# An antibody Fv against a bacterial DUF721 domain-containing protein

The binder covered a patch of β-strands on a bacterial DUF721 domain-containing protein, along with neighbouring loop and helix residues. This surface was rich in tyrosines and positively charged side chains.

Target: MQKISGILSKLLKQYGLEGKMLEYTMADKWEAIVGNTIATHTCPAGIRYKKLYILVDSPVWVQEMSFYKDELIEKVNNYFGKKIINDVYLKTGNILNGK

Starting Fv: VH: QVQLQESGAGLVKPSETLSLTCGVAGGLDNFDTYSWIRQPPGKGLEWIGEIYLDGSTNYNPSLKSRVTISVDTSKSQFSLKLSSVTAADTAVYYCARAVLLRIGVFAFLYWGQGTLVTVSS VL: DIQMTQSPSILSASVGDRVTITCRASQSIGTDLAWYQQKPGKAPTLVIYDASTRHSGVPSRFSGTESGTEFTLTISSLQPDDFATYYCQQDRSPPLTFGQGTKLEIK

Folding the sequences together gives this model.
Amino acid sequence: MQKISGILSKLLKQYGLEGKMLEYTMADKWEAIVGNTIATHTCPAGIRYKKLYILVDSPVWVQEMSFYKDELIEKVNNYFGKKIINDVYLKTGNILNGK
Amino acid sequence: QVQLQESGAGLVKPSETLSLTCGVAGGLDNFDTYSWIRQPPGKGLEWIGEIYLDGSTNYNPSLKSRVTISVDTSKSQFSLKLSSVTAADTAVYYCARAVLLRIGVFAFLYWGQGTLVTVSS
Amino acid sequence: DIQMTQSPSILSASVGDRVTITCRASQSIGTDLAWYQQKPGKAPTLVIYDASTRHSGVPSRFSGTESGTEFTLTISSLQPDDFATYYCQQDRSPPLTFGQGTKLEIK
């Protein structure tokens, strides 16, 4: 029989709540994580296999942010206090509908 | 409209290398993954591996030592090489594309028609 | 590696029956599960993603549910077009893995 804390953690992972809460928190706190300038041109589109997917409003910003991928990874992981991502994928898209 | 199309030799000799190419109509997407999946006759599906546009790969550990997946962005193609084949590698080979269906959710929405590769001496 | 155990392997049923196919993950995958339908000689097609969401164009008689590591695909009233092989597949972590399949046959 699993301990109570282990059972609760298993239930959260079974329904994907831990993962979806992380994505919700990231979207909700995006400006605090990446700063105002980046946040106004981007939105997070989800995490898969510890890879963060980001929609960006223009190709120029995609190119600029590619030079700062390592710093962006650090900002995200530092905000959450653990290594939740190890890479970033960028593409242009509609950031107003992304969540 | 056909999104993915496999091509390559349908007959391969034992110990040689199986080589397939998948053309992707409409171009490659930086969010998608491009996979090879195989199905031996009368049996289930086995994921071989995937590639991202940047060349990053994940391979099935059971095949990893024999598999190479590569991408040619200028031709909108990705390819499979499986070395040292045996009769156990006889299967229908599919290329497949996993896409973002909604925030944080991916699935294999697009599959090629599949191509039978027979390993025969 | 995450193993997907699917049951039954073969399911015989008649048109109009309600059928349920079960898939169990060897560890937690959240809702990162898809169901595919495959007809002989054809590629698989997406039926359900995110454990319970029907793909566009899939009839409402198809539904998916999850409880812990157990996932079900239900067809509430079988139609002739539904006789096929069904696969579950986890998208949580590589290697991506499929259940061994359930062949749904006419009784």

All structures were generated by computer, and their binding effects were predicted rather than measured. Numbering is sequential along each chain, and binder residues are marked VH or VL. Each step began from the template, meaning the best design up to that point.

## 1. VL R92Y

With VL R92Y, predicted binding went down. Arginine and tyrosine at this CDR-L3 position both only grazed target Y49, so the contacts did not explain the loss. The starting Fv remained the template.

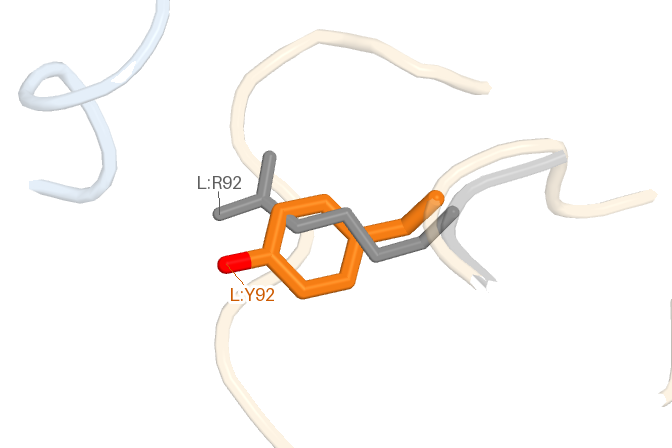
VL R92Y is shown with the old side chain gray and the new one orange; target residues, blue in close-ups, are too distant to appear. Only one of the repeated predictions is pictured each time, with dashes for its possible hydrogen bonds; the text counts only contacts that most of the models share.

## 2. VL P94R

The VL P94R variant lost much of its predicted affinity. The CDR-L3 proline had rested against target Y49, whereas the variant could not be placed reliably. Arginine may have loosened the loop or brought unwelcome charge near target R48. The change was dropped.

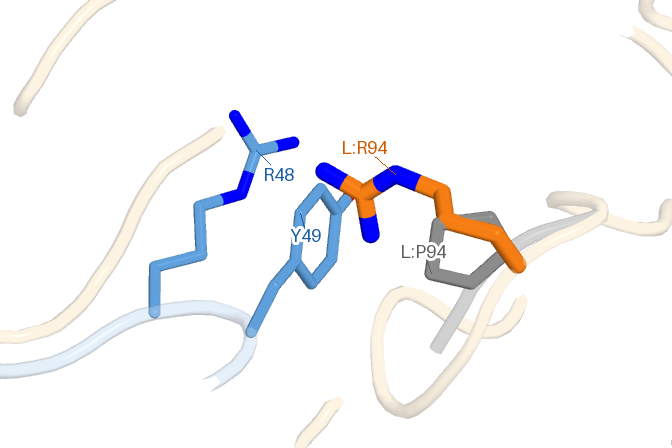
VL P94R is overlaid on the template's pose beside target R48 and Y49.

## 3. VH F31N + E50D + Y52L

Introducing VH F31N + E50D + Y52L gave far looser modelled binding. VH F31 in CDR-H1 had nestled among target A45, Y53, I54, L55, Y89, L90 and K91. In CDR-H2, VH Y52 had lain against target K51 and Y89, and VH E50 had brushed target Y49. No dependable pose emerged, plausibly because smaller side chains could not replace the rings. The template stood.

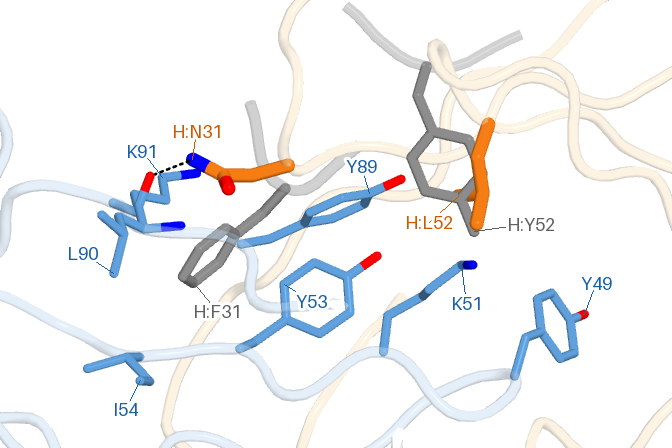
VH F31N and Y52L are shown with target Y49, K51, Y53, I54 and Y89 to K91.

## 4. VH L28F + R102S + L109E

With VH L28F + R102S + L109E, predicted binding rose sharply. None of these positions, the first in CDR-H1 and the others in CDR-H3, held a lasting target contact before or after. Elsewhere, VH Y52 gained a hydrogen bond to target Y53. A more negative binder may have suited the basic surface, or the loops may have settled differently, but no single change could be credited. This variant became the template.

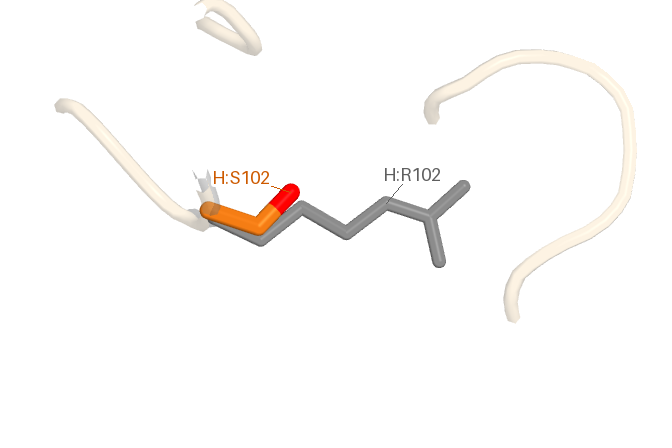
VH R102S is shown with no target residue near enough to draw.

## 5. VL P94R

On the new template, the VL P94R variant again lost predicted affinity heavily. Proline's contact with target Y49 gave way to an uncertain pose, suggesting that both backgrounds needed the same loop shape. Proline was retained.

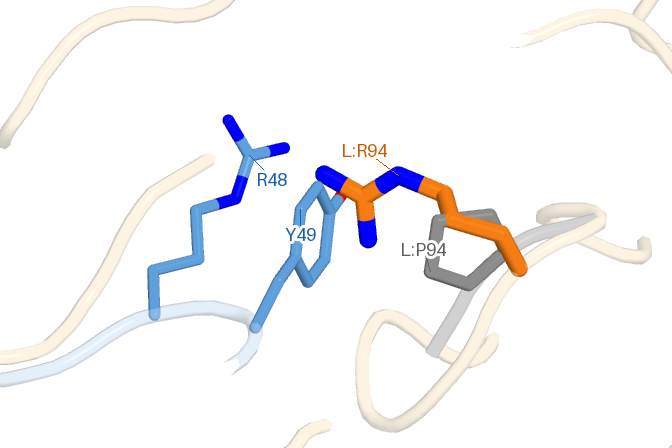
VL P94R is superimposed on the template's pose near target R48 and Y49.

## 6. VL R92Y + P94R + P95H

Introducing VL R92Y + P94R + P95H greatly loosened computed binding. VL P94 had leaned on target Y49, VL R92 had skimmed it, and VL P95 had no stable contact. The variant had no trustworthy pose and was discarded. Two of its changes had already lost alone, so the histidine's effect remained unknown.

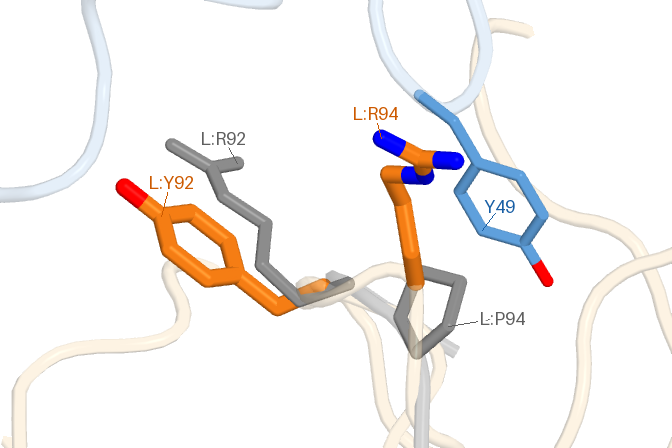
VL P94R and R92Y are overlaid on the template's pose beside target Y49.

## 7. VH N30L + VL S28W + VL R92V

With VH N30L + VL S28W + VL R92V, predicted binding fell steeply. VH N30 had hydrogen-bonded to the backbone of target L90, which a leucine side chain cannot do. The two VL residues had made only glancing contacts. The lost bond was a plausible cause, but the pose was too uncertain to tell, and the template stayed.

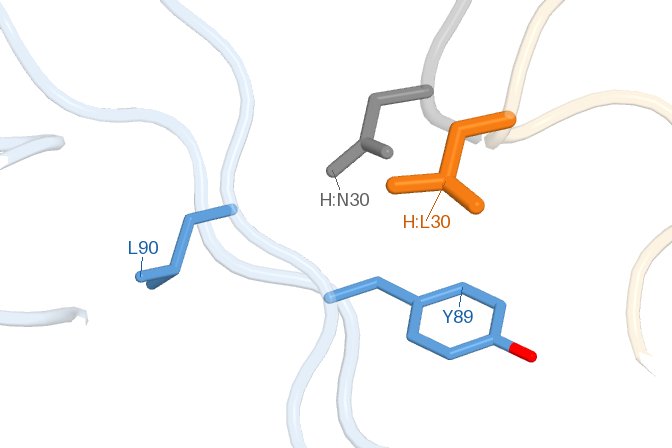
VH N30L is shown with target Y89 and L90.

## 8. VL S28T + D50S + R92Y

The VL S28T + D50S + R92Y variant suffered a large loss of predicted affinity. VL T28 in CDR-L1 gained contact with target Y15 and a hydrogen bond to the backbone of target G16, while VL Y92 stayed peripheral. However, the CDR-L2 salt bridge from VL D50 to target K20 vanished, and VL L96 left target Y49. The losses apparently outweighed the gains, and nothing was kept.

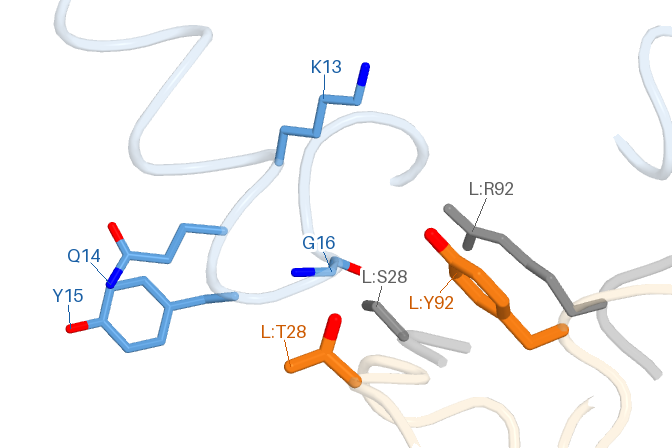
VL S28T and R92Y are shown with target K13 to G16.

## 9. VL S28E + G30L + D50Y

Introducing VL S28E + G30L + D50Y gave looser predicted binding. VL L30 pressed against target G16, which VL E28 only brushed, and VL Y50 touched target K20 without pairing with its charge. VL D91 gained a hydrogen bond to target Y49, while VH Y52 lost its bond to target Y53. The missing salt bridge may again have contributed. The template was unchanged.

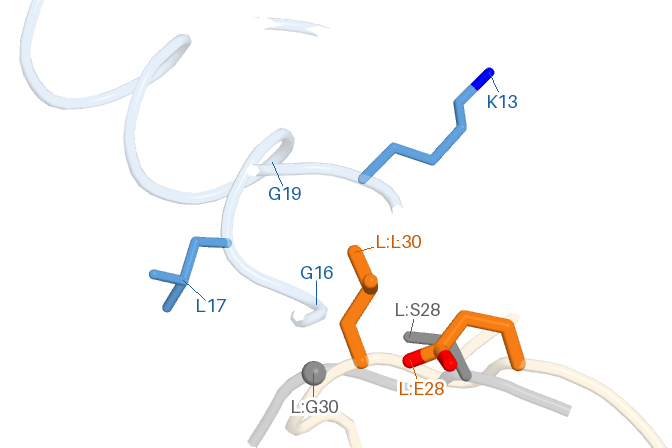
VL G30L and S28E are shown with target K13, G16, L17 and G19.

## 10. VH F31I + VH S56M + VL D50S

With VH F31I + VH S56M + VL D50S, modelled binding dropped sharply. The changes removed the ring lying on the target strands, the VH S56 hydroxyl bonded to target Y89, and the charge paired with target K20. Any of these could have mattered. The variant lacked a reliable pose and was set aside.

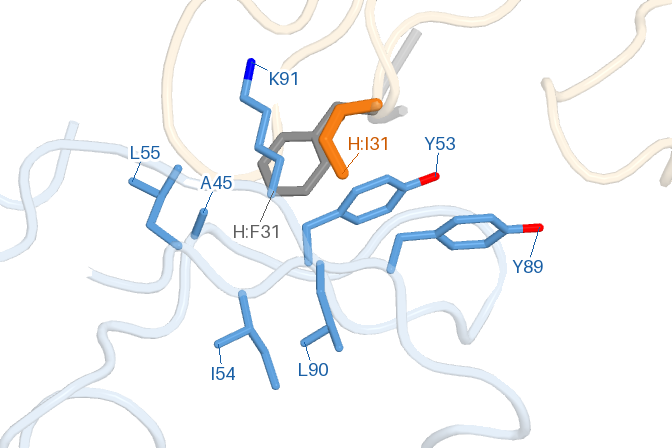
VH F31I is overlaid on the template's pose among target A45, Y53 to L55 and Y89 to K91.

## 11. VH L53Y

The VH L53Y variant gained predicted affinity. Leucine at this CDR-H2 position had made no consistent contact, whereas tyrosine reached target Y89. VH N30 also settled against target K91, and VH Y52 against target Y53. The longer, aromatic side chain probably suited this tyrosine-rich patch and helped seat its neighbours. The change joined those from step 4 in the template.

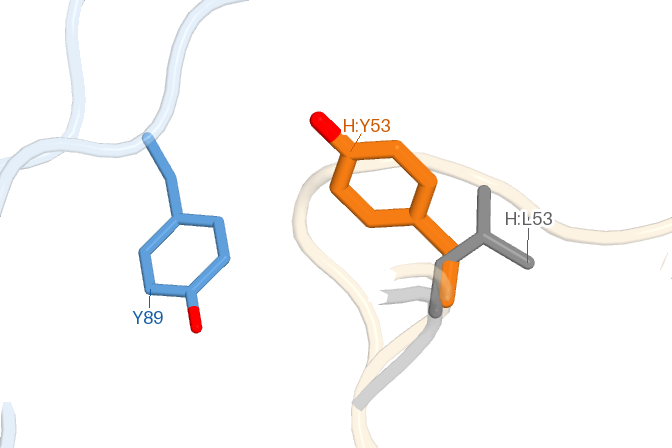
VH L53Y is shown with target Y89.

## 12. VH F106V

Introducing VH F106V made computed binding much looser. The CDR-H3 phenylalanine had spanned target R48 and Y53, but valine reached only the arginine. VH T33 lost its hydrogen bond to target R48, VH N30 slipped off target K91, and VH D54 came near the like-charged target D87. The ring seemed to support contacts beyond its own, and it was retained.

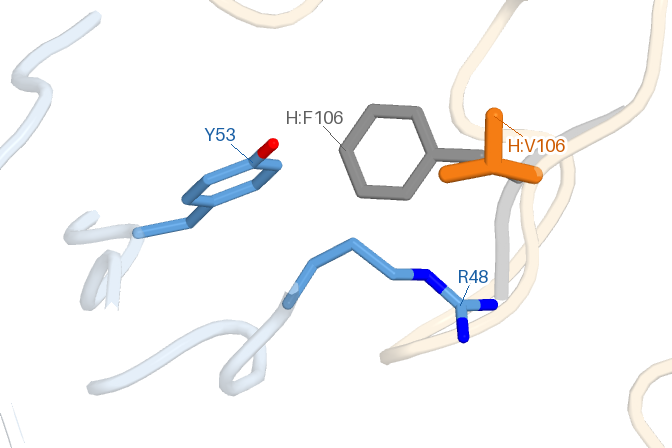
VH F106V is shown with target R48 and Y53.

## 13. VH G104V

With VH G104V, predicted binding declined steeply. Glycine had formed a backbone-to-backbone hydrogen bond with target A45, which valine traded for contacts with target K20, E23 and G46. VH N30, F31 and I103 also lost touch with target K91, I54 and A45, respectively. A branched side chain probably kept CDR-H3 from approaching the strand closely. Glycine stayed.

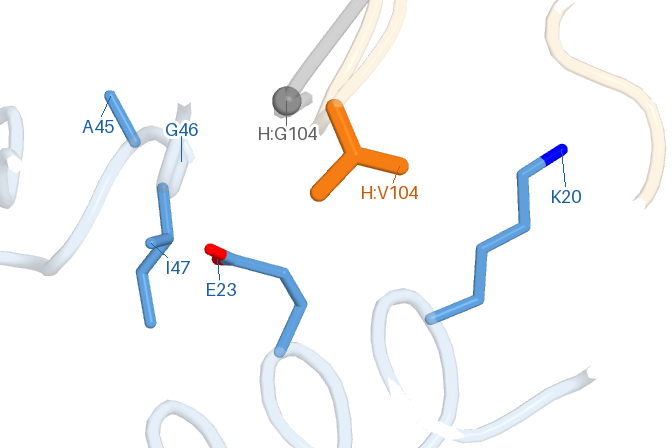
VH G104V is shown with target K20, E23 and A45 to I47.

## 14. VH D29Q + E50Y + Y52F

The VH D29Q + E50Y + Y52F variant had far lower predicted affinity. VH D29 had formed a salt bridge with target K91, VH E50 had met target Y49, and VH Y52 had hydrogen-bonded to target Y53. Removing two acids and a hydroxyl likely spoiled the polar match, though no firm pose was available to show it. The template stood.

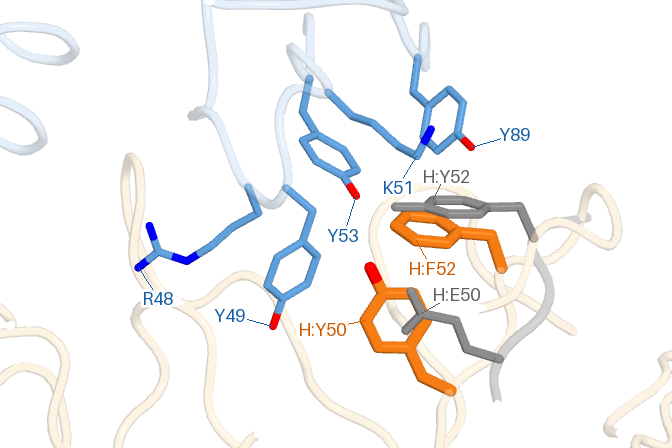
VH Y52F and E50Y are shown with target R48, Y49, K51, Y53 and Y89.

## 15. VH F31Y + T33W + F106L

Introducing VH F31Y + T33W + F106L gave much weaker modelled binding. The Fv adopted a different pose, with VH Y31 against target E23, A45 and G46 instead of the phenylalanine's site. VH W33 lay on target R48 and Y53 without threonine's hydrogen bond, and VH L106 only skimmed target I47 and R48. Added bulk in CDR-H1 may have forced the shift. The changes were dropped.

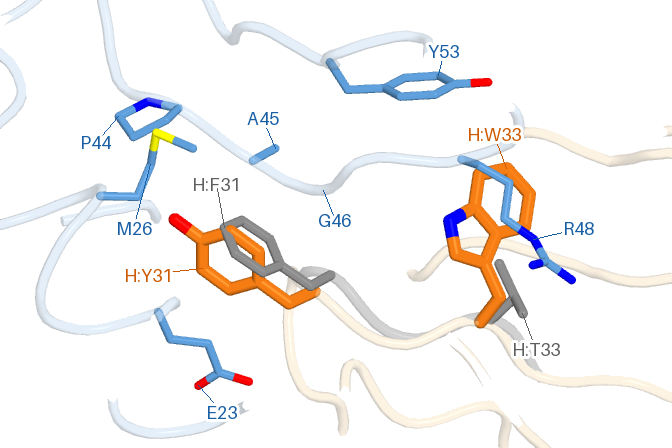
VH F31Y and T33W are shown near target E23, A45, G46, R48 and Y53, with the template overlaid on the variant's pose.

## 16. VH F31R + T33R + Y52T

With VH F31R + T33R + Y52T, predicted binding fell heavily. Two rings that had covered the target strands were removed, along with the threonine bonded to target R48, and no convincing pose remained. The basic surface may also have repelled the arginines. The template was kept.

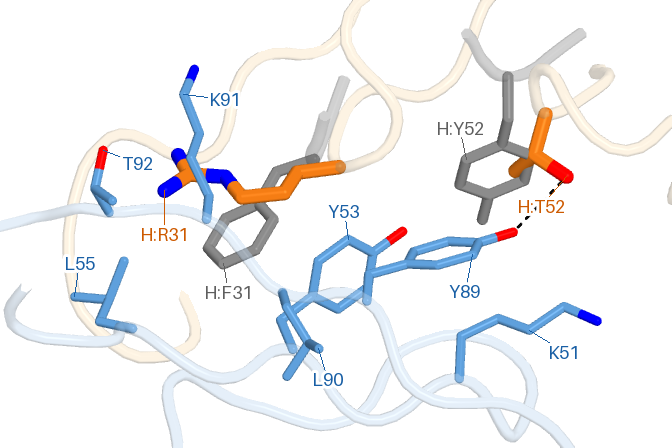
VH F31R and Y52T are shown with target K51, Y53, L55 and Y89 to T92.

## 17. VH T33W + D54I + F106K

The VH T33W + D54I + F106K variant lost a great deal of computed affinity. VH T33 and D54 had hydrogen-bonded to target R48 and Y89, respectively, and VH F106 had covered target R48 and Y53. Lysine probably made a poor neighbour for that arginine, but the pose was unresolved and the effects inseparable. Nothing was carried forward.

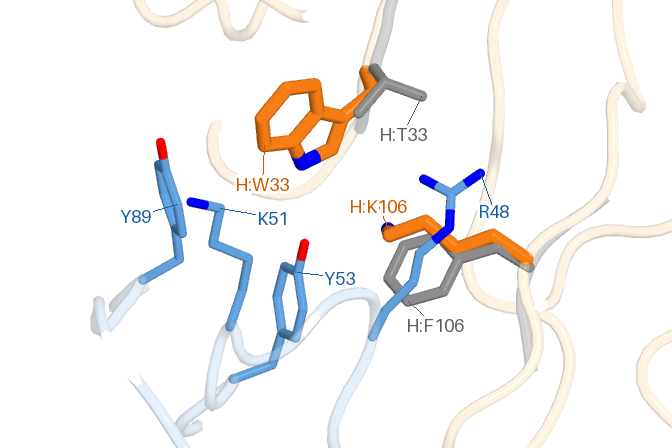
VH F106K and T33W are overlaid on the template's pose with target R48, K51, Y53 and Y89.

## 18. VH N30W + F31I + I103H

Introducing VH N30W + F31I + I103H left predicted binding far looser. VH N30 had engaged target L90 and K91, VH F31 the surrounding strands, and VH I103 target A45. The variant could not be positioned with confidence, perhaps because adjacent CDR-H1 contacts were disrupted together. The template stayed.

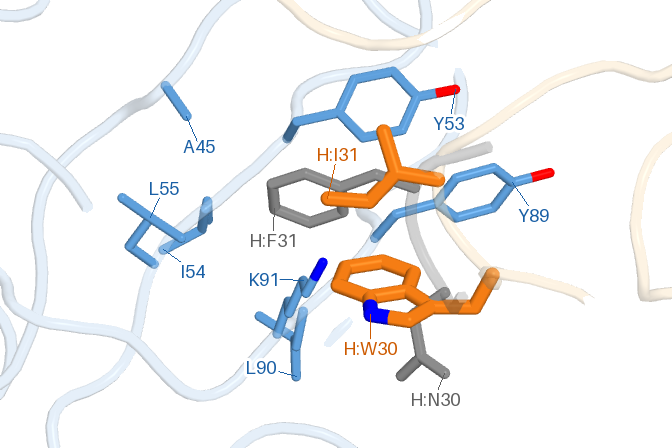
VH F31I and N30W are shown with target A45, Y53 to L55 and Y89 to K91.

## The resulting design

The best design carried VH L28F + L53Y + R102S + L109E, from steps 4 and 11, with VL unchanged. It was predicted to bind far better than the starting Fv, and its interface was modelled with confidence.

Final Fv: VH: QVQLQESGAGLVKPSETLSLTCGVAGGFDNFDTYSWIRQPPGKGLEWIGEIYYDGSTNYNPSLKSRVTISVDTSKSQFSLKLSSVTAADTAVYYCARAVLLSIGVFAFEYWGQGTLVTVSS VL: DIQMTQSPSILSASVGDRVTITCRASQSIGTDLAWYQQKPGKAPTLVIYDASTRHSGVPSRFSGTESGTEFTLTISSLQPDDFATYYCQQDRSPPLTFGQGTKLEIK

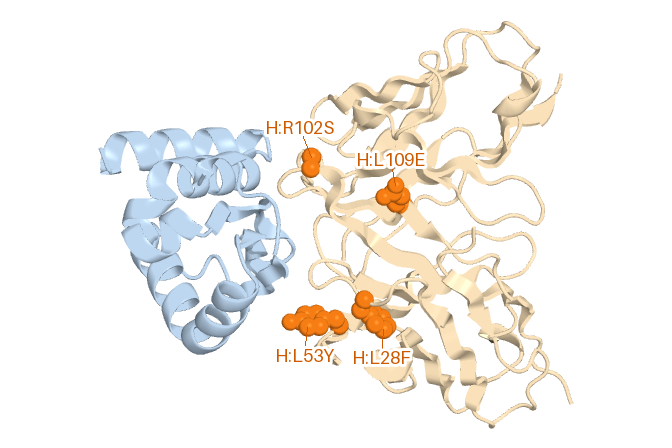
The final complex is shown with the target pale blue, the binder pale orange and the changed side chains as orange spheres.

## What this target wants from a binder

The predictions favored aromatic side chains over the target strands: VH F31 across target Y53 to L55 and Y89 to K91, VH F106 on target R48 and Y53, and VH Y52 and Y53 around target Y89. They also favored glycine at VH 104, for its backbone bond to target A45, and proline at VL 94, against target Y49. Single changes supported the choices at VH 53, 104 and 106 and VL 94, while VH F31 and Y52 were only changed in combinations.

Around this core, the favored design paired acids with target bases: VH D29 with target K91, VL D50 with target K20, and VL D91 with target R48. Small polar residues at VH 30, 33 and 54 supplied hydrogen bonds, although none of these pairings was tested alone.

The predictions argued against shrinking the central rings, crowding the backbone contact at target A45, adding positive charge at the interface, or trading salt bridges for peripheral contacts. Predicted gains came from positions that had lacked a stable target contact, with the established contact residues left in place.